How can a small helical protein hold a surface that mixes greasy side chains with charges of both signs? It must cover the nonpolar parts while finding partners for any polar groups it takes out of water. That problem is posed here by the antitoxin Xre/MbcA/ParS-like toxin-binding domain-containing protein from Cytophagales.

Target sequence: MELVIETGRGDSGFGLVEQARAGLSRHKADEVAQLIGLTDKEMAPILNLSERTLHRLRPEVRLDSNASERLLLLEALIRHGLDVFDERADVLSRWLRVPLAELHRQTPLALLDTLVGFGMVHTVLGRIEHGIYA

Starting minibinder, 91 residues: MSEEERRRAVKKIIRKLNGLIHVHSPPEEDQEVYEEIARLLEKMTLEELRALEAIFEKAKDEALSLEKEAKAELIQKLIEYTKGLIARLRQ

The two are predicted to dock like this:
């Protein structure tokens, strides 16, 4: 059986590819972080940047394609989590810091320094979303 | 409330339960969530209330498996409230 995942309505995945290639602004990183109250210390490993580099970048500077892609993945993960937790950013933020047995006692936030980690956290969110149905 | 509005309310109840089950929160915050769910329950049909009672039982078991006894007690109060509403509708 083919695994079919309904994506968001976005125009196409190519819009996101183009954004990552062009580079998202450093300011966009702050906008995404503010959705759930992430600090520069927490954001840096997610974007694969040192904390010093992230802190020094001016708002208008464009992030490289790797950091930009990671930022887009983070925003998508945040929107998934908000959907699961009734649009409660504070609840999602607290959940991201809960050590989970299914993640070998690591927090979801700690896994977002890897691309595989984004997928693992999406999978956990999906289980929560459907876990109390019969 | 229309059938469509009740369907959206059921989804909202489930999403609120996700927060109760999986996230630590202050007791006053949890009490607010309880009250929000209770208000939605008052507008449900008998059939919907029975389905939600089953969901609450599963949610309680999930909270207990995560060692969140206070949350499980709050969900038990939802179960009892739901049973009370069912009893009133069967009269």
């Amino acid at each position: 059986m083919e695994l079919v995942i309904e994506t968001g309505r976005g125009d196409s995945g190519f819009g996101l590819v183009e954004q990552a290639r062009a580079g998202l602004s450093r300011h966009k990183a702050d906008e995404v972080a503010q959705l759930i109250g992430l600090t520069d210390k927490e954001m840096a490993p997610i974007l694969n940047l040192s904390e010093r580099t992230l802190h020094r970048l001016r708002p208008e500077v464009r992030l490289d394609s790797n950091a930009s892609e990671r930022l887009l993945l983070l925003e998508a993960l945040i929107r998934h989590g908000l959907d699961v937790f009734d649009e409660r950013a504070d609840v999602l933020s607290r959940w991201l810091r809960v050590p989970l047995a299914e993640l070998h006692r690591q927090t979801p936030l700690a896994l977002l320094d890897t691309l595989v980690g984004f997928g693992m956290v999406h999978t956990v969110l999906g289980r929560i979303e459907h876990g109390i149905y019969a | 409330m229309s059938e469509e509005e009740r369907r959206r309310a059921v989804k909202k109840i489930i999403r609120k339960l996700n927060g109760l089950i999986h996230v630590h929160s202050p007791p006053e915050e949890d009490q607010e969530v309880y009250e929000e769910i209770a208000r939605l329950l008052e507008k449900m049909t008998l059939e919907e209330l029975r389905a939600l009672e089953a969901i609450f039982e599963k949610a309680k078991d999930e909270a207990l498996s995560l060692e969140k006894e206070a949350k499980a007690e709050l969900i038990q109060k939802l179960i009892e409230y739901t049973k009370g509403l069912i009893a009133r509708l069967r009269q």

The site includes the target's acidic D83 and D86, its basic R88 and R94, and nonpolar side chains such as F85, V91 and I132. All structures and binding effects below are computed, not measured, and may be mistaken.

Problem: Binder L17, in helix 1, rests against target I132. In what direction, if any, would L17Y move binding?

Solution: Sharply downward, by prediction, so the start remains the running best. The mutant cannot be placed reliably on the target, leaving no contacts to interpret. Tyrosine may be too bulky or too polar here.

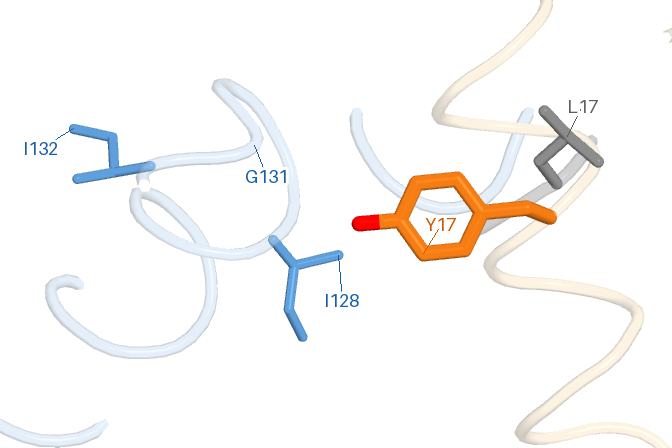
L17Y near target I128, G131 and I132, with the old side chain gray, the new one orange and target residues blue. Each close-up shows one of several predicted models, with close polar atoms joined by dashes; the description keeps to bonds found in a majority of the models.

Problem: Binder K58, in helix 3, lies against target I132 and Y133. Is the design a worse binder after K58R?

Solution: No, it is predicted to bind far better and becomes the running best. R58 contacts target I132 and A134 and hydrogen-bonds to the backbone of Y133. Arginine's flat, donor-rich tip probably suits the carbonyls at the end of the target chain.

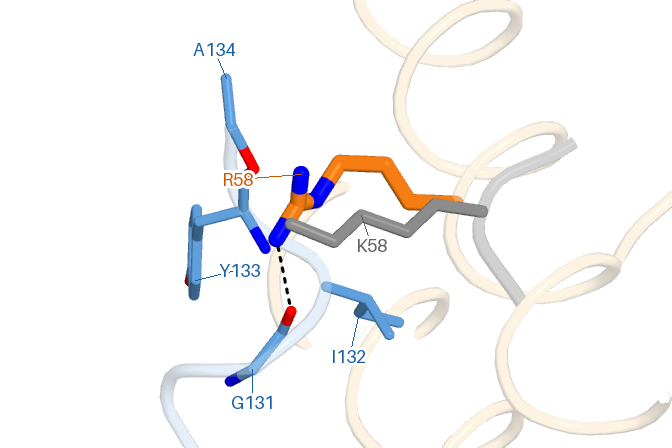
K58R beside target G131, I132, Y133 and A134.

Problem: Binder K16, in helix 1, leans on target D86 and forms a salt bridge with it. Should we worry that K16H might wreck binding?

Solution: Yes, binding is predicted to worsen greatly, and K16 stays. No dependable complex emerges. Histidine is shorter and mostly neutral, so it presumably cannot replace lysine's charge pairing.

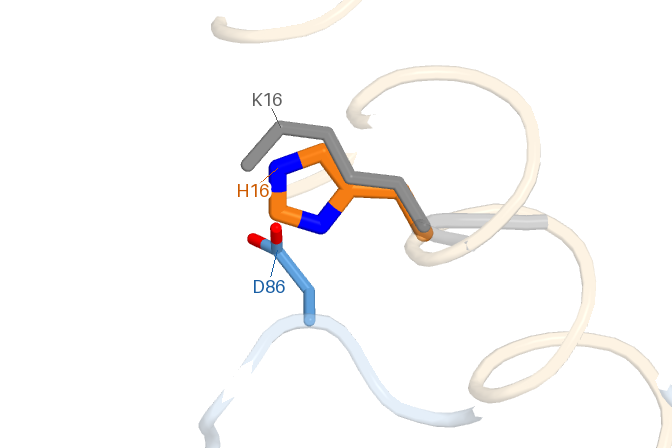
K16H beside target D86.

Problem: Binder A59, in helix 3, touches target I132. With A59L, would the complex be more or less stable?

Solution: Much less stable, in the prediction, so the mutation is dropped. The mutant's placement is uncertain, but leucine plausibly needs more room than this close approach allows.

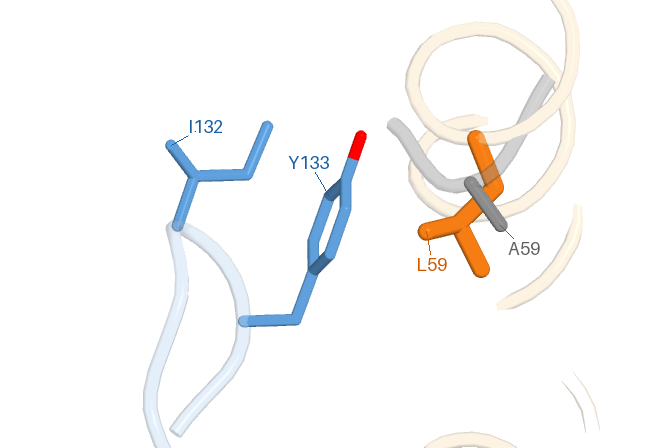
A59L near target I132 and Y133.

Problem: Binder E62, in helix 3, only grazes target G131 and I132. Is there any binding benefit from E62D?

Solution: None. It is a predicted liability and is set aside. D62 skims the same residues, while binder V23 loses contact with target R94, and binder A59 with target I132. Shortening the side chain keeps a charge beside nonpolar surface and may also weaken the helix.

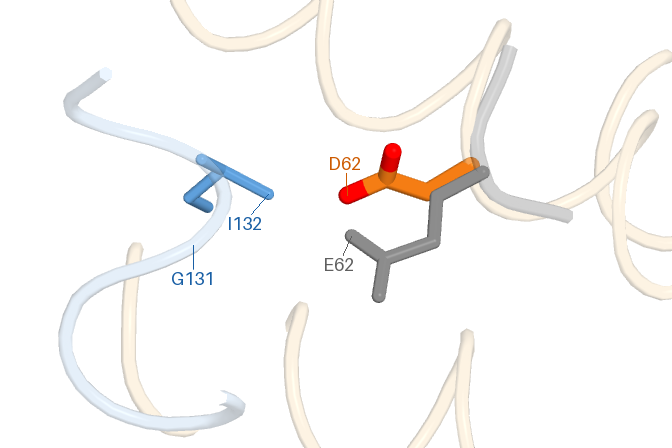
E62D near target G131 and I132.

Problem: Binder N18, in helix 1, hydrogen-bonds to the backbone of target V84 and nestles against V84, F85 and I128. Does the N18L mutant show enhanced affinity over the running best?

Solution: No, predicted affinity is greatly diminished, and N18 is retained. L18 meets target I128, E129 and I132 instead, and binder I14 parts from I132. Leucine is similar in size, but its side chain cannot hydrogen-bond, which likely removes an anchor.

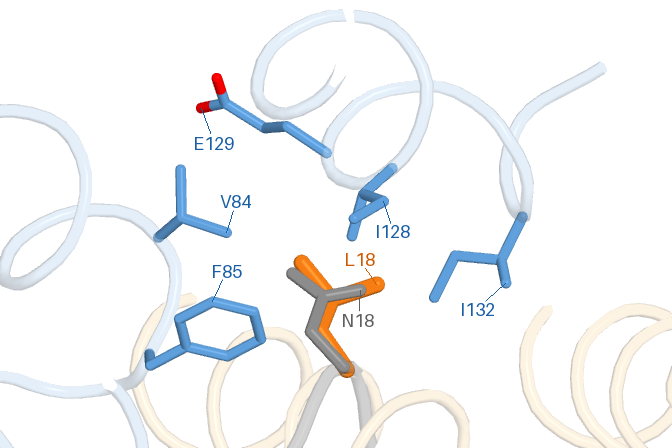
N18L among target V84, F85, I128, E129 and I132.

Problem: Binder I21, in helix 1, just brushes target I132. Which way, if any, would I21F move binding?

Solution: Steeply downward, as computed, so I21 stays. F21 presses on target I132, and new contacts form with target Y133 and R94. However, binder I14 and L17 both lose I132, and I14 also loses Y133. The ring seems to win its contact by displacing its neighbours.

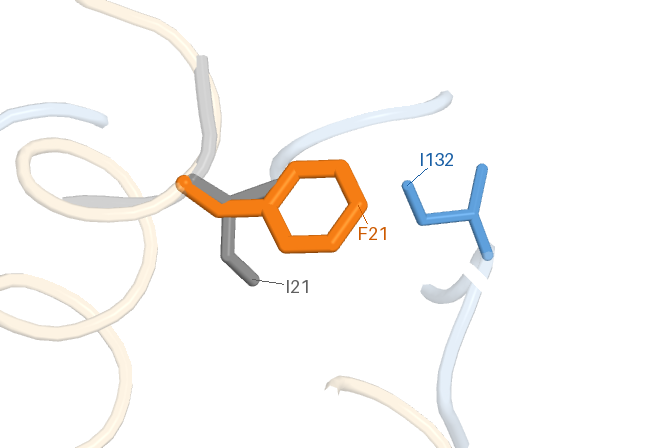
I21F beside target I132.

Problem: Binder R58 touches target I132 and A134 and hydrogen-bonds to the backbone of Y133. Does R58A make a worse binder than the running best?

Solution: Yes, it is expected to bind far worse, so arginine is kept. No trustworthy arrangement is found. A methyl group offers neither reach nor a hydrogen bond, which supports the idea that arginine helps through both.

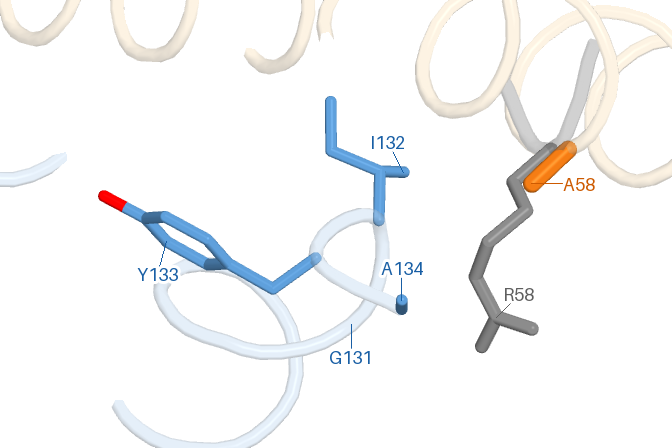
R58A laid onto the earlier design's pose, with target G131, I132, Y133 and A134.

Problem: Binder E62 still makes only glancing contact with target G131 and I132. Is there reason to fear that E62I will spoil binding?

Solution: No, it is predicted to enhance binding and joins K58R in the running best. I62 and binder I21 now settle against target I132, although binder I14 and A59 lose it. Taken with E62D, this suggests that the position prefers a nonpolar side chain to an acid.

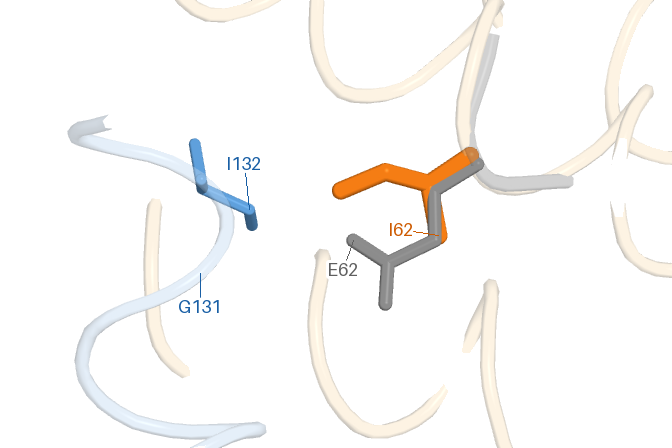
E62I near target G131 and I132.

Problem: Binder G19, in helix 1, scarcely reaches target F85 and V91. If G19L went in, would the complex be more or less stable?

Solution: The modelled complex is far less stable, and glycine stays. L19 does contact both residues, but binder K12 loses its salt bridge to target D86, and binder R15 its packing against target D83. The added bulk may lever helix 1 off these acids.

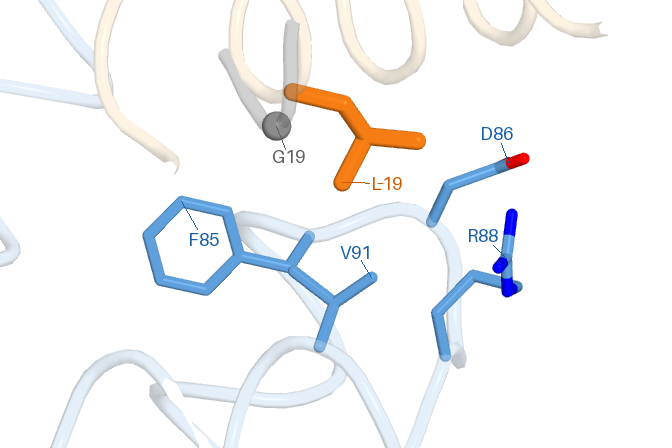
G19L near target F85, D86, R88 and V91.

Problem: With I62 in place, binder I21 sits against target I132. Does I21F bring any benefit in this setting?

Solution: None. It is again a large predicted liability and is discarded. This time no reliable binding geometry appears. Losses in both settings suggest too little room for a rigid ring.

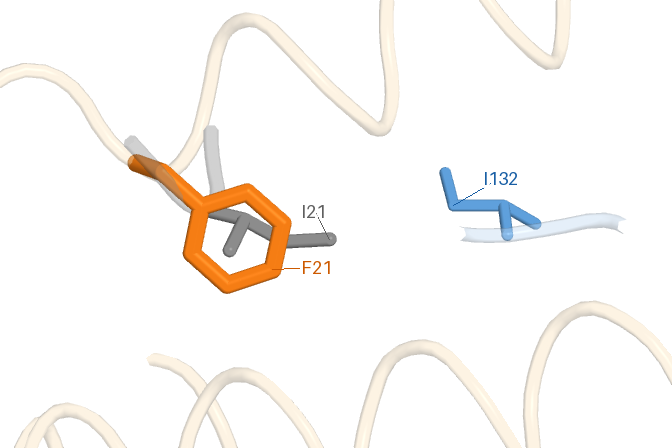
I21F laid onto the earlier design's pose, with target I132.

Problem: Binder H24, in the loop after helix 1, lightly touches target R94. Does the H24P mutant have higher affinity than the running best?

Solution: Yes, predicted affinity is enhanced, and the mutation is carried forward. P24 rests on target V98, and its backbone accepts a hydrogen bond from target R94. Proline restricts backbone rotation, so it may hold the loop in a suitable shape while adding nonpolar contact.

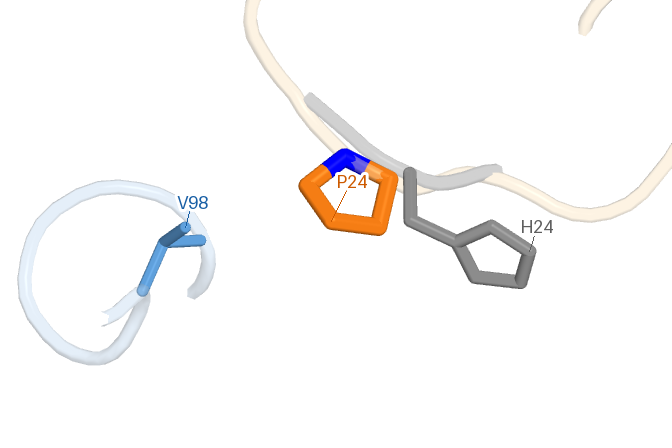
H24P beside target V98.

Problem: Binder K12, in helix 1, forms a salt bridge with target D86. In what direction, if any, would K12T shift binding?

Solution: Predicted binding stays about where it is, and the running best is unchanged. T12 hardly reaches D86. The bridge appears dispensable, perhaps because binder K16 pairs with the same acid.

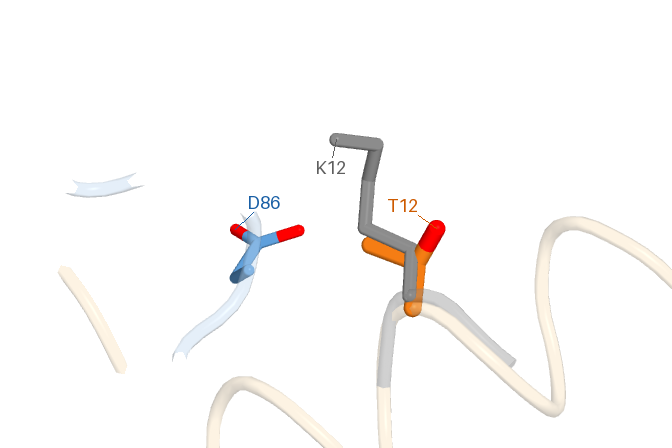
K12T near target D86.

Problem: Binder I13, in helix 1, has no consistent contact with the target. Is the design a poorer binder after I13E?

Solution: Yes, it is predicted to bind worse, so I13 remains. E13 makes no lasting contact either. Binder R15 moves its salt bridge from target D83 to D86, binder I14 leaves target Y133, and binder N18 gains contacts with target I128 and I132. The effect looks indirect, possibly arising from disturbed packing within the binder.

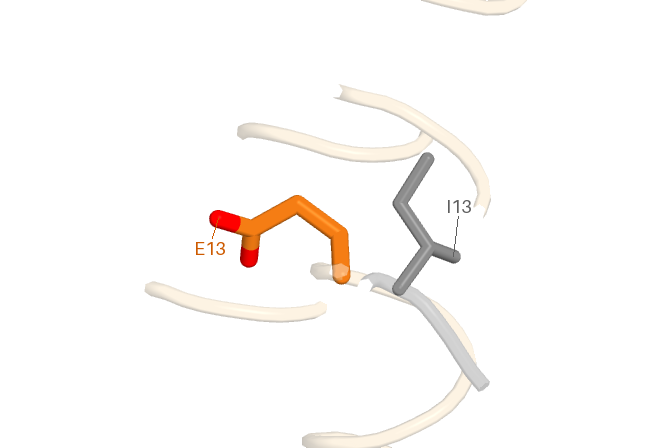
I13E, with no target residue close enough to be drawn.

Problem: Binder G19 still only skims target F85 and V91. Now that P24 is present, would G19L make the complex more or less stable?

Solution: Far less stable again, by prediction, and it is not adopted. L19 reaches target F85, R88 and V91, but binder N18 loses its hold on target V84, and binder V23 leaves target R94. Binder E36 also nears the like-charged target D86. As before, leucine seems to force other contacts out of position.

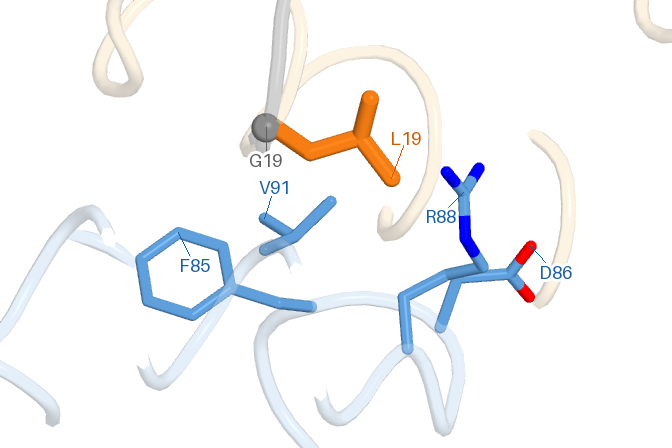
G19L beside target F85, D86, R88 and V91.

Problem: Binder I55, in helix 3, lies against target I132. Does I55V enhance affinity over the running best?

Solution: No, computed affinity is comparable, and I55 is kept. V55 still touches I132, so isoleucine's extra carbon apparently matters little.

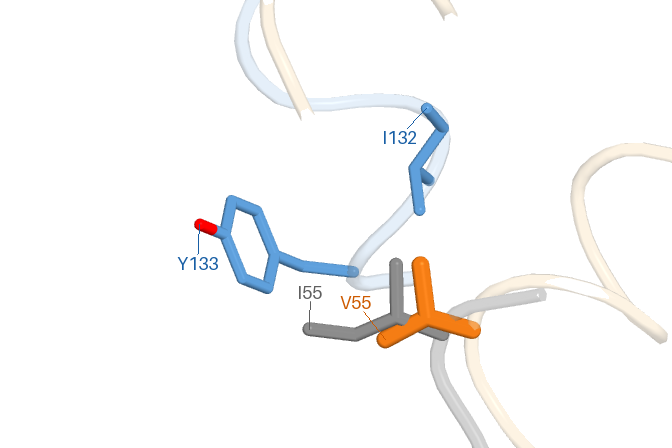
I55V near target I132 and Y133.

The best design overall carries H24P, K58R and E62I. It has a confidently modelled interface and is predicted to bind far better than the start.

Final sequence: MSEEERRRAVKKIIRKLNGLIHVPSPPEEDQEVYEEIARLLEKMTLEELRALEAIFERAKDIALSLEKEAKAELIQKLIEYTKGLIARLRQ

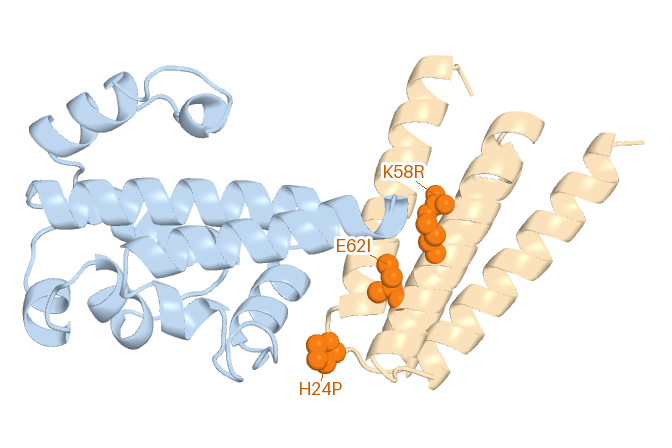
The final complex, with the target pale blue, the binder pale orange and the side chains that differ from the start as orange spheres.

The predictions favor a binder that surrounds target I132 with aliphatic side chains: L17, I21, I62 and either isoleucine or valine at 55. They also favor hydrogen bonds to the target's backbone, from binder N18 to V84 and from binder R58 to the chain's end, at I132 in the final model. Binder R15 and K16 supply positive charge for target D83 and D86, whereas K12 appears optional. In the binder's loop, V23 covers target F85, V91 and W95, and proline at 24 engages target R94 and V98.

They disfavor aromatic rings at binder positions 17 and 21, leucine in place of the small G19 and A59, acids at 13 and 62, and loss of the polar groups of K16, N18 or R58. On this surface, a larger side chain can gain a contact of its own and still lower predicted binding.